# Reshaping a minibinder against a bacterial TIGR03067 domain-containing protein

Our target is a bacterial TIGR03067 domain-containing protein: MKSKKIFTVLAILMIAFLHGCGKKAVFPDELIGTWKRADSKYERIFLELTQEKIIFGTLEGEVNAHTIKKIKKEKVPGTEEILYTVTYENIEGKEFKFPFYFNPENGGSVRFQNQPEIVWIKEKN

Our starting minibinder is: EDEEDELQDLRIFMMGVTNKKMVKKLLRKLRRVESRLRKSGKSKSKARRIIKKARRELNELLDDS

Computed backbone of the complex, before any changes:
Amino acid sequence: MKSKKIFTVLAILMIAFLHGCGKKAVFPDELIGTWKRADSKYERIFLELTQEKIIFGTLEGEVNAHTIKKIKKEKVPGTEEILYTVTYENIEGKEFKFPFYFNPENGGSVRFQNQPEIVWIKEKN
Amino acid sequence: EDEEDELQDLRIFMMGVTNKKMVKKLLRKLRRVESRLRKSGKSKSKARRIIKKARRELNELLDDS
């Protein structure tokens, strides 16, 4: 009886993780920081993540910090990758979504969903 | 609106720019967004400024090689 209750609780917890709940999540510490293209091609280009802000350093040199409204994460079946979808808001209150893959192997890497051939690595302090 | 969403997507996509063929494609996409902003009749001075800066940077990438 007691072991059946333990297995039931564990199964419920595993189902919740597999479903990716869609709840507000926080970034793990390994995502916090500044990410640069691994090819180091354009120094002004970066992605910065904090728990409150997503900041894009774009090709045109604009740096805009956007407020994070929601973080959703989902395991990518058959891989070590986690798909993060950040809902963020500009200063006018318009919402956008930014999906990226996080791979925790080998010191961690990020790939944008819209251009996954470009690998981003975390900048050292 | 739809033009702002497309511009934001392009700005993020340009962070992954790699070669001149992609630069030329991005310049074409920026011209289309700019045209639609003009035709919409909306005053979008920030979006137009961003597009102008992006086009300038993309053109510099064409000239550097």

Every structure and effect here comes from computer prediction, and none from measurement.

## Helix 3 and the middle of helix 1

We begin with three binder mutations, D5E, K53W and L58W. D5 and K53 form salt bridges with the target's K94 and E62, and L58 rests on its L59. Under these mutations, predicted affinity moves downward, so the starting design remains the incumbent, our best so far. E5 keeps its bridge, but W53 trades its own for contact with target T58, and W58 finds no steady partner. Two bulky rings may suit this surface poorly.

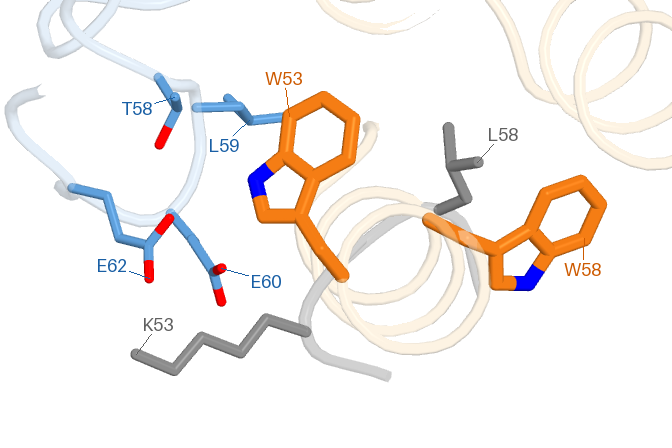
K53W and L58W beside target T58, L59, E60 and E62, with old side chains gray, new ones orange and target residues blue. Each close-up shows one of several predicted models, with close polar atoms joined by dashes; some don't hold up in repeat predictions, and the text doesn't count them.

Next come M15A and E57I. M15 nestles among the target's I45, F56, T58, F112 and W120, while E57 pairs with its R44. In the modelling, these mutations appear to compromise binding severely. No reliable bound arrangement emerges. Emptying a hydrophobic pocket is a plausible cause, though the lost charge could matter too.

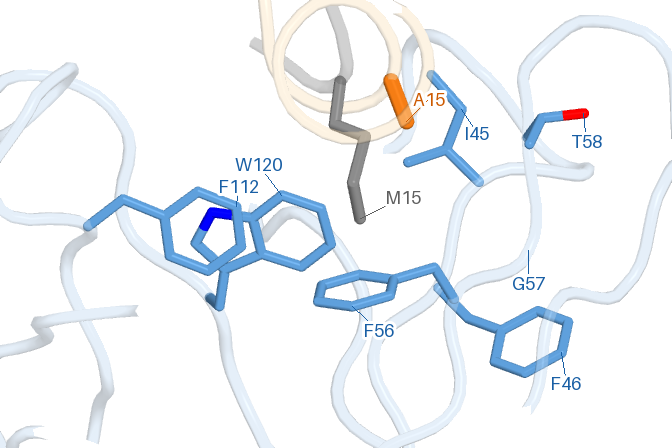
M15A amid target I45, F56, F112 and W120.

Now take I12V and N19S. I12 touches the target's F56, F98 and F112, and N19, in a loop, has no steady partner. Edited this way, the binder is expected to bind more strongly, and it becomes the incumbent. V12 keeps target F56 and F98, S19 stays free, and binder Q8 gains a hydrogen bond to target N64. Perhaps helix 1 settles differently, but neither mutation can claim the credit alone.

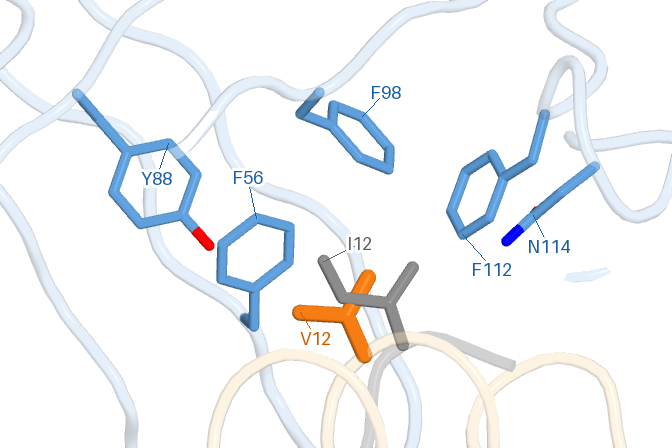
I12V facing target F56, F98 and F112.

On that background we try F13D and V17A. F13 lies against the target's N114 and Q115; V17, in the loop, touches its Y42 and makes a backbone hydrogen bond to its R37. Computed affinity falls steeply. The mutant cannot be placed with confidence, possibly because two neighbouring packing contacts go at once.

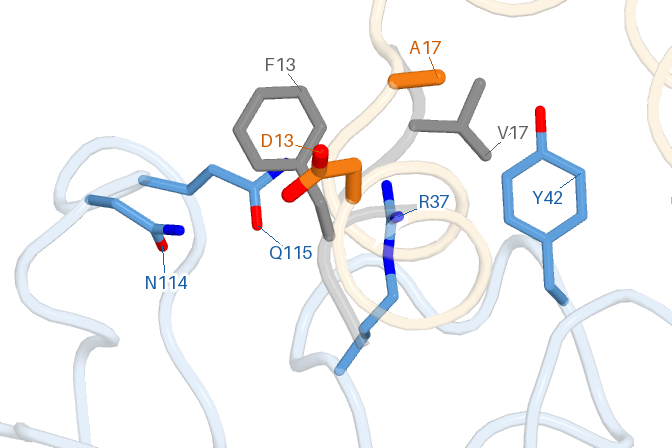
F13D and V17A, laid onto the earlier design's pose, near target R37, Y42, N114 and Q115.

Consider D5T, F13D, M15L and L61M together. On the target, D5 bridges to K94, F13 meets N114 and Q115, M15 fills the pocket, and L61 touches Y42. The set appears to boost predicted binding, and all four mutations carry forward. L15 holds target I45, F56 and W120, and M61 spans target Y42 and L59. D13 keeps a backbone bond to target Q115, and T5 only grazes target K94, whose salt bridge passes to binder D2. The rearranged hydrophobic packing may be what helps. Notice that F13D has now appeared in both a loser and a winner.

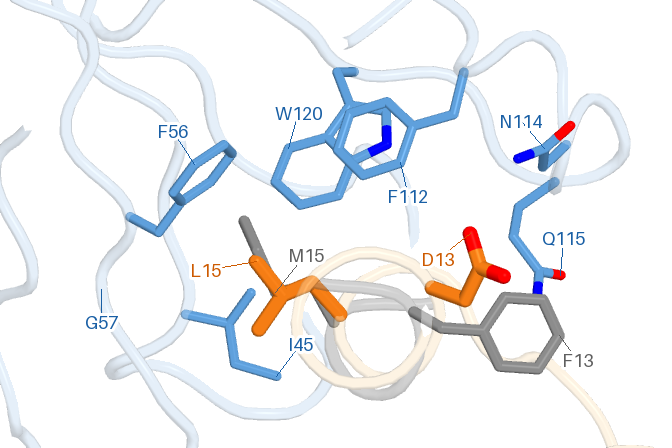
M15L and F13D with target I45, F56, W120, N114 and Q115.

The next mutant carries T5L, D13T and E57V. T5 skims the target's K94 and F96, D13 bonds to its Q115, and E57 hydrogen-bonds to its T58 and the backbone of its E60. With these mutations, the binder is predicted to bind far less strongly. L5 reaches target K94, but T13 hardly meets target Q115, and V57 packs without hydrogen bonds. Losing those polar links probably costs more than the added hydrophobic surface returns.

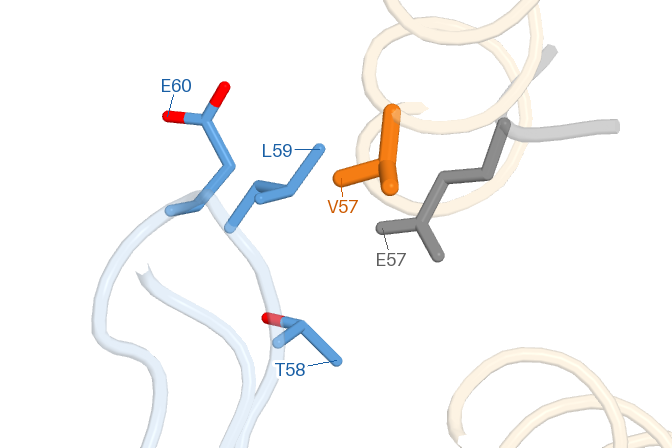
E57V against target T58, L59 and E60.

What about T5E, D13E, M22S and E60R? T5 and M22 only brush the target, D13 has its backbone bond, and the binder's E60 leans on target L59, near the target's own E60. Modelled affinity hardly moves, and the incumbent stays. E5, E13 and R60 touch target F96, Q115 and L59 respectively, while S22 has no steady contact. Removing the like-charge pairing brings no net gain here, so it may be a small liability at most.

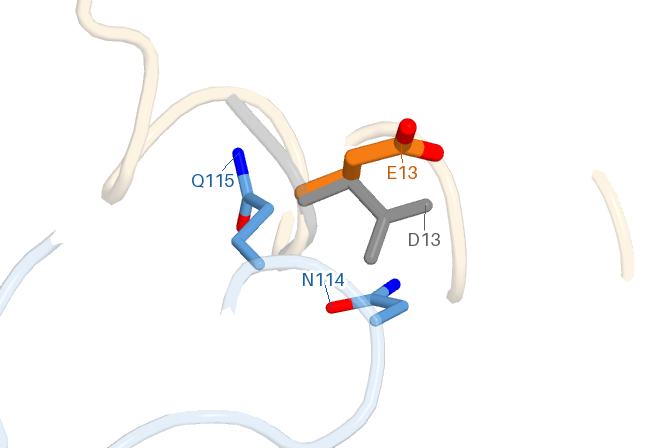
D13E beside target N114 and Q115.

## The hydrophobic pocket and the neighbouring loop

Now we make T5W, R11E and L15F. T5 and R11 touch the target only lightly, while L15 sits against its I45, F56 and W120. The calculation suggests badly compromised binding. It yields no trustworthy complex. A rigid ring may not fit where flexible leucine and methionine do, although either other mutation could contribute.

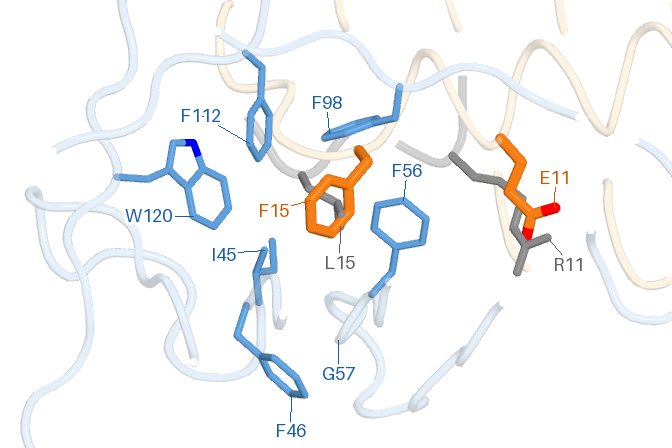
L15F and R11E with target I45, F56, F98, F112 and W120.

L15W and G16Q change that pocket residue and the adjacent glycine, which skims the target's R37, Q115, I118 and W120. So edited, the binder is expected to bind much more weakly. Again its placement is uncertain. Crowding seems likely, since both side chains grow where the helix comes close to the target.

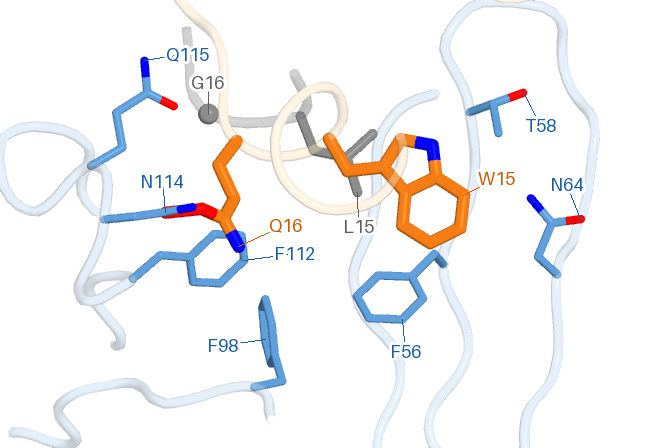
L15W and G16Q near target F56, F98, F112 and Q115.

Here we have L15M, K46M, E57Q and D64E. L15 occupies the pocket, K46 pairs with target E92, E57 bonds to target T58 and E60, and D64 grazes target K41 and Y42. Under this set, predicted affinity drops. M15 fills the pocket and adds target F112, but M46 and E64 lack steady partners, and Q57 shifts its hydrogen bonding to target R44. Since methionine was accommodated earlier, the disturbed polar contacts of helix 3 are reasonable suspects.

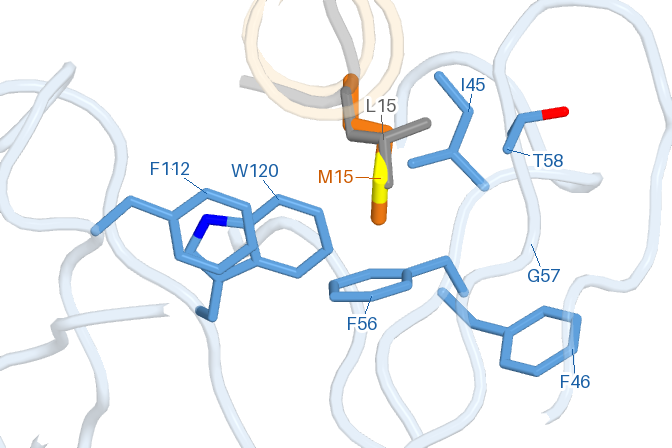
L15M amid target I45, F56, F112 and W120.

We turn to D9W, T18H and M22N. T18 rests on the target's I118, while D9 brushes its K97 and M22 its Q115 and E117. These mutations appear to weaken modelled binding. H18 adds packing against target E117, and W9 and N22 remain marginal. The contacts don't explain this loss.

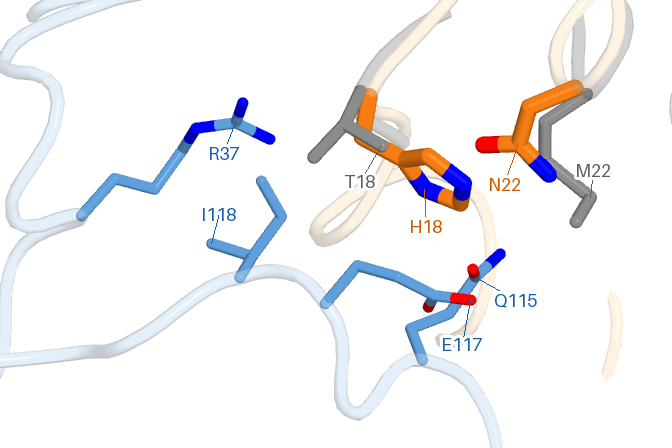
T18H and M22N near target Q115, E117 and I118.

Take D13S, L15Q, K46Y and R56K. D13 bonds to target Q115, L15 is in the pocket, and K46 and R56 form salt bridges with target E92 and E60. This mutant is predicted to bind far less strongly. No dependable pose is found. Burying a polar amide among hydrophobic residues is a likely penalty, perhaps compounded by disrupted salt bridges.

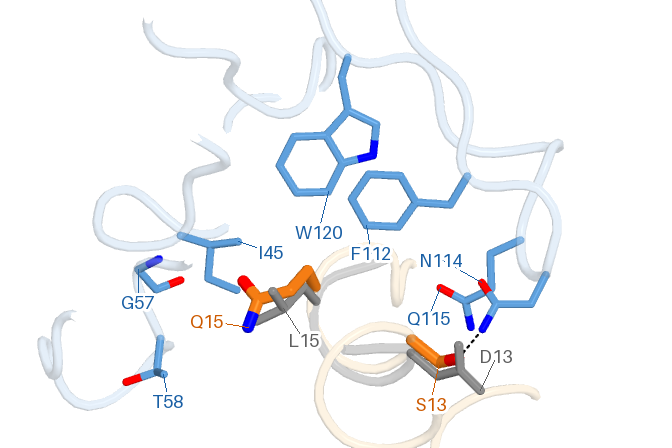
L15Q and D13S with target I45, F112, W120, N114 and Q115.

Next are E1K, V17A and S65A. Neither chain end has a steady partner, and V17 now holds target R37 through its backbone alone. Computed affinity moves upward, giving us a new incumbent. A17 keeps that bond, the ends stay free, and binder D13 gains packing on target N114, though none of this clearly explains the gain. D13 and A17, which fared so badly together earlier, now coexist, so their effect seems to depend on the surrounding sequence.

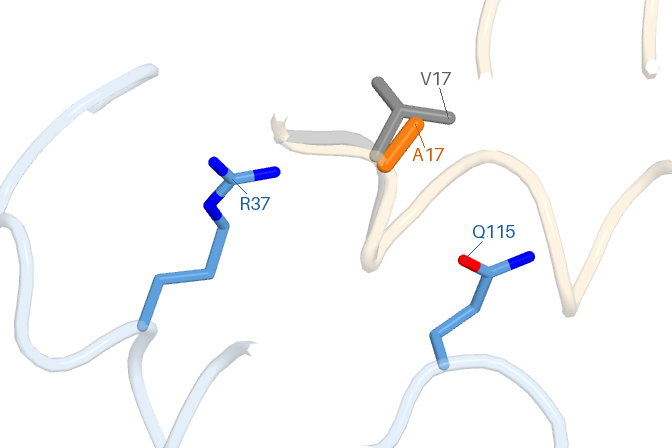
V17A beside target R37 and Q115.

## The aromatic patch and the target's L59 loop

Now consider T5I, V12L, K53R and R56H. On the target, T5 hydrogen-bonds to K94, V12 touches F56 and F98, and K53 and R56 bridge to E62 and E60. The combination appears to damage predicted binding heavily. L12 adds target Y88 and R53 keeps its bridge, but I5 and H56 retain only packing. The lost polar links may be responsible, or leucine's shape may suit the patch poorly.

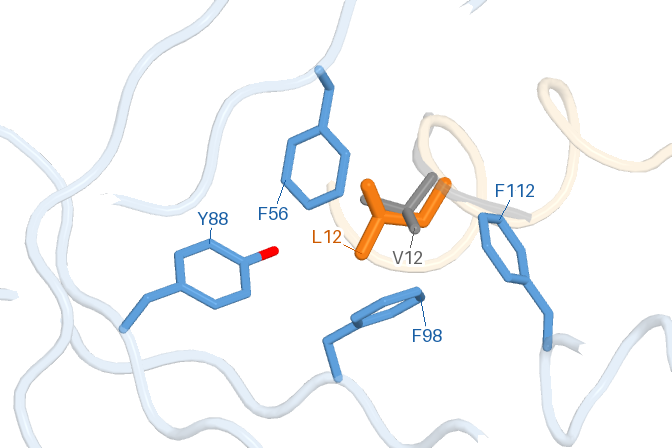
V12L facing target F56, Y88, F98 and F112.

Another mutant combines E4Y, L15Q, E57D and E60M. E4 lies against target K94, L15 fills the pocket, and the binder's E57 and E60 both meet target L59. With these changes, we expect much weaker binding. The model offers no convincing placement. Glutamine in the pocket is again a suspect, and the shorter D57 may not reach glutamate's hydrogen-bond partners.

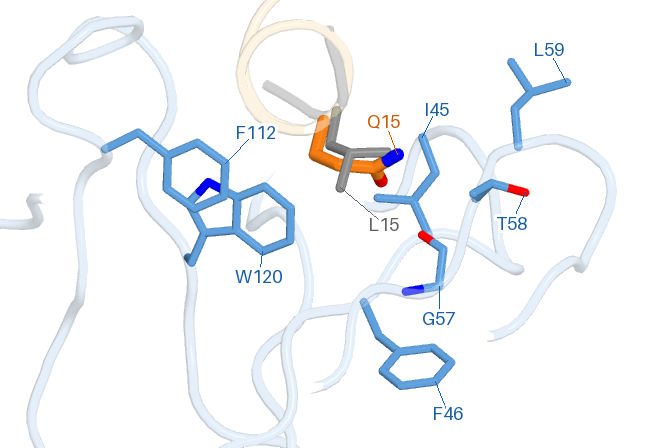
L15Q, laid onto the earlier design's pose, amid target I45, T58, F112 and W120.

S35R, R38A and E60I alter two helix 2 residues without steady target contacts, plus the glutamate resting on target L59. Predicted affinity stays about level, and we keep the incumbent. R35 and A38 remain unengaged, and I60 still meets target L59. That contact seems to accept quite different side chains.

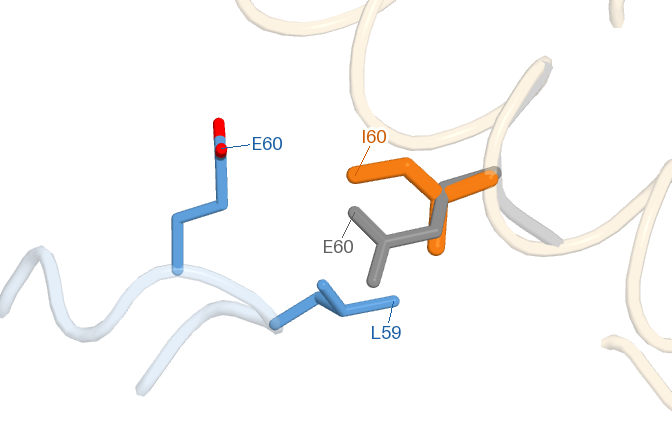
Binder mutation E60I beside target L59 and E60.

Then we have V12I and V23I. V12 sits on target F56 and F98, while V23 has no steady partner. The pair appears neutral for modelled binding and is not kept. I12 also reaches target Y88 and F112, and I23 stays free. Valine may already supply the packing that matters, which cautions against crediting the earlier gain to I12V alone.

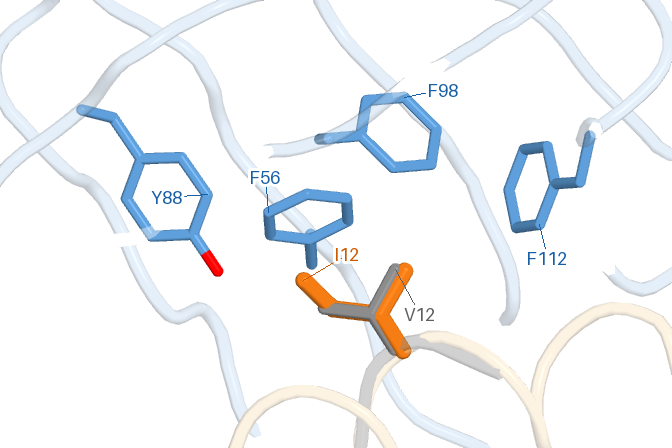
V12I against target F56, Y88, F98 and F112.

Now V12I comes with T18S and E60I. V12 touches the aromatic patch, T18 hydrogen-bonds to target E117 and rests on target I118, and binder E60 meets target L59. This mutant is predicted to bind about as strongly, so the incumbent stands. All three replacements preserve those contacts, which probably explains the tie; serine, like threonine, offers a hydroxyl.

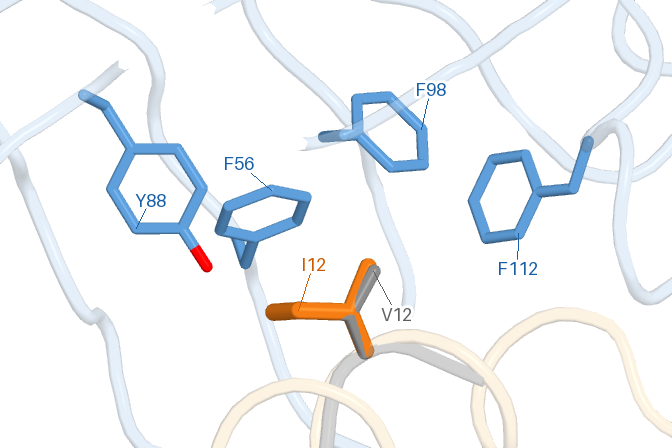
V12I in this mutant, with target F56, Y88, F98 and F112.

## The whole interface

The best design carries E1K, D5T, I12V, F13D, M15L, V17A, N19S, L61M and S65A. Its interface is confidently modelled, and its predicted binding is far better than that of the starting design.

Here is its sequence: KDEETELQDLRVDMLGATSKKMVKKLLRKLRRVESRLRKSGKSKSKARRIIKKARRELNEMLDDA

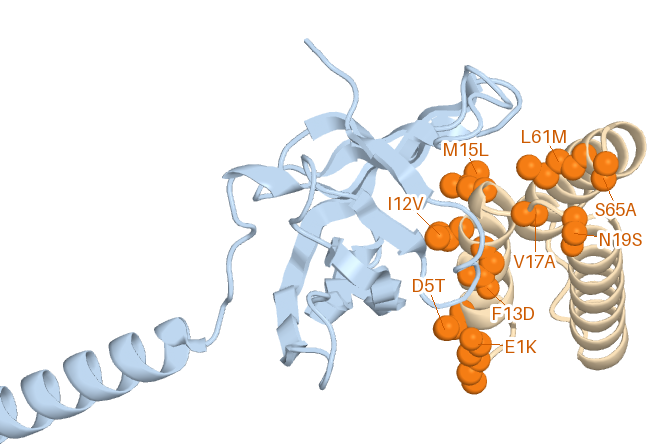
The final complex, with the target pale blue, the binder pale orange and side chains that differ from the start as orange spheres.

So what does this target want? The predictions favor a hydrophobic centre on helix 1: leucine or methionine at binder position 15, against target I45, F56 and W120, and valine or isoleucine at 12, against target F56 and F98. Around that centre, they favor Q8 bonding to target Y88, a small hydroxyl side chain at 18 for target E117, and backbone bonds from 15 and 17 to target R37.

On helix 3, they favor glutamate at 57, bonded to target T58 and the backbone of target E60; every mutant replacing it fares worse. The best design also has positive residues at 53 and 56 facing target E62 and E60, and methionine at 61 across target Y42 and L59. Binder position 60 is more forgiving.

The predictions argue against tiny, polar or aromatic residues at binder position 15, against added bulk at 16, and against trading the hydrogen bonds and salt bridges of helix 3 for packing alone. Because every mutant combines several changes, each of these preferences remains an inference.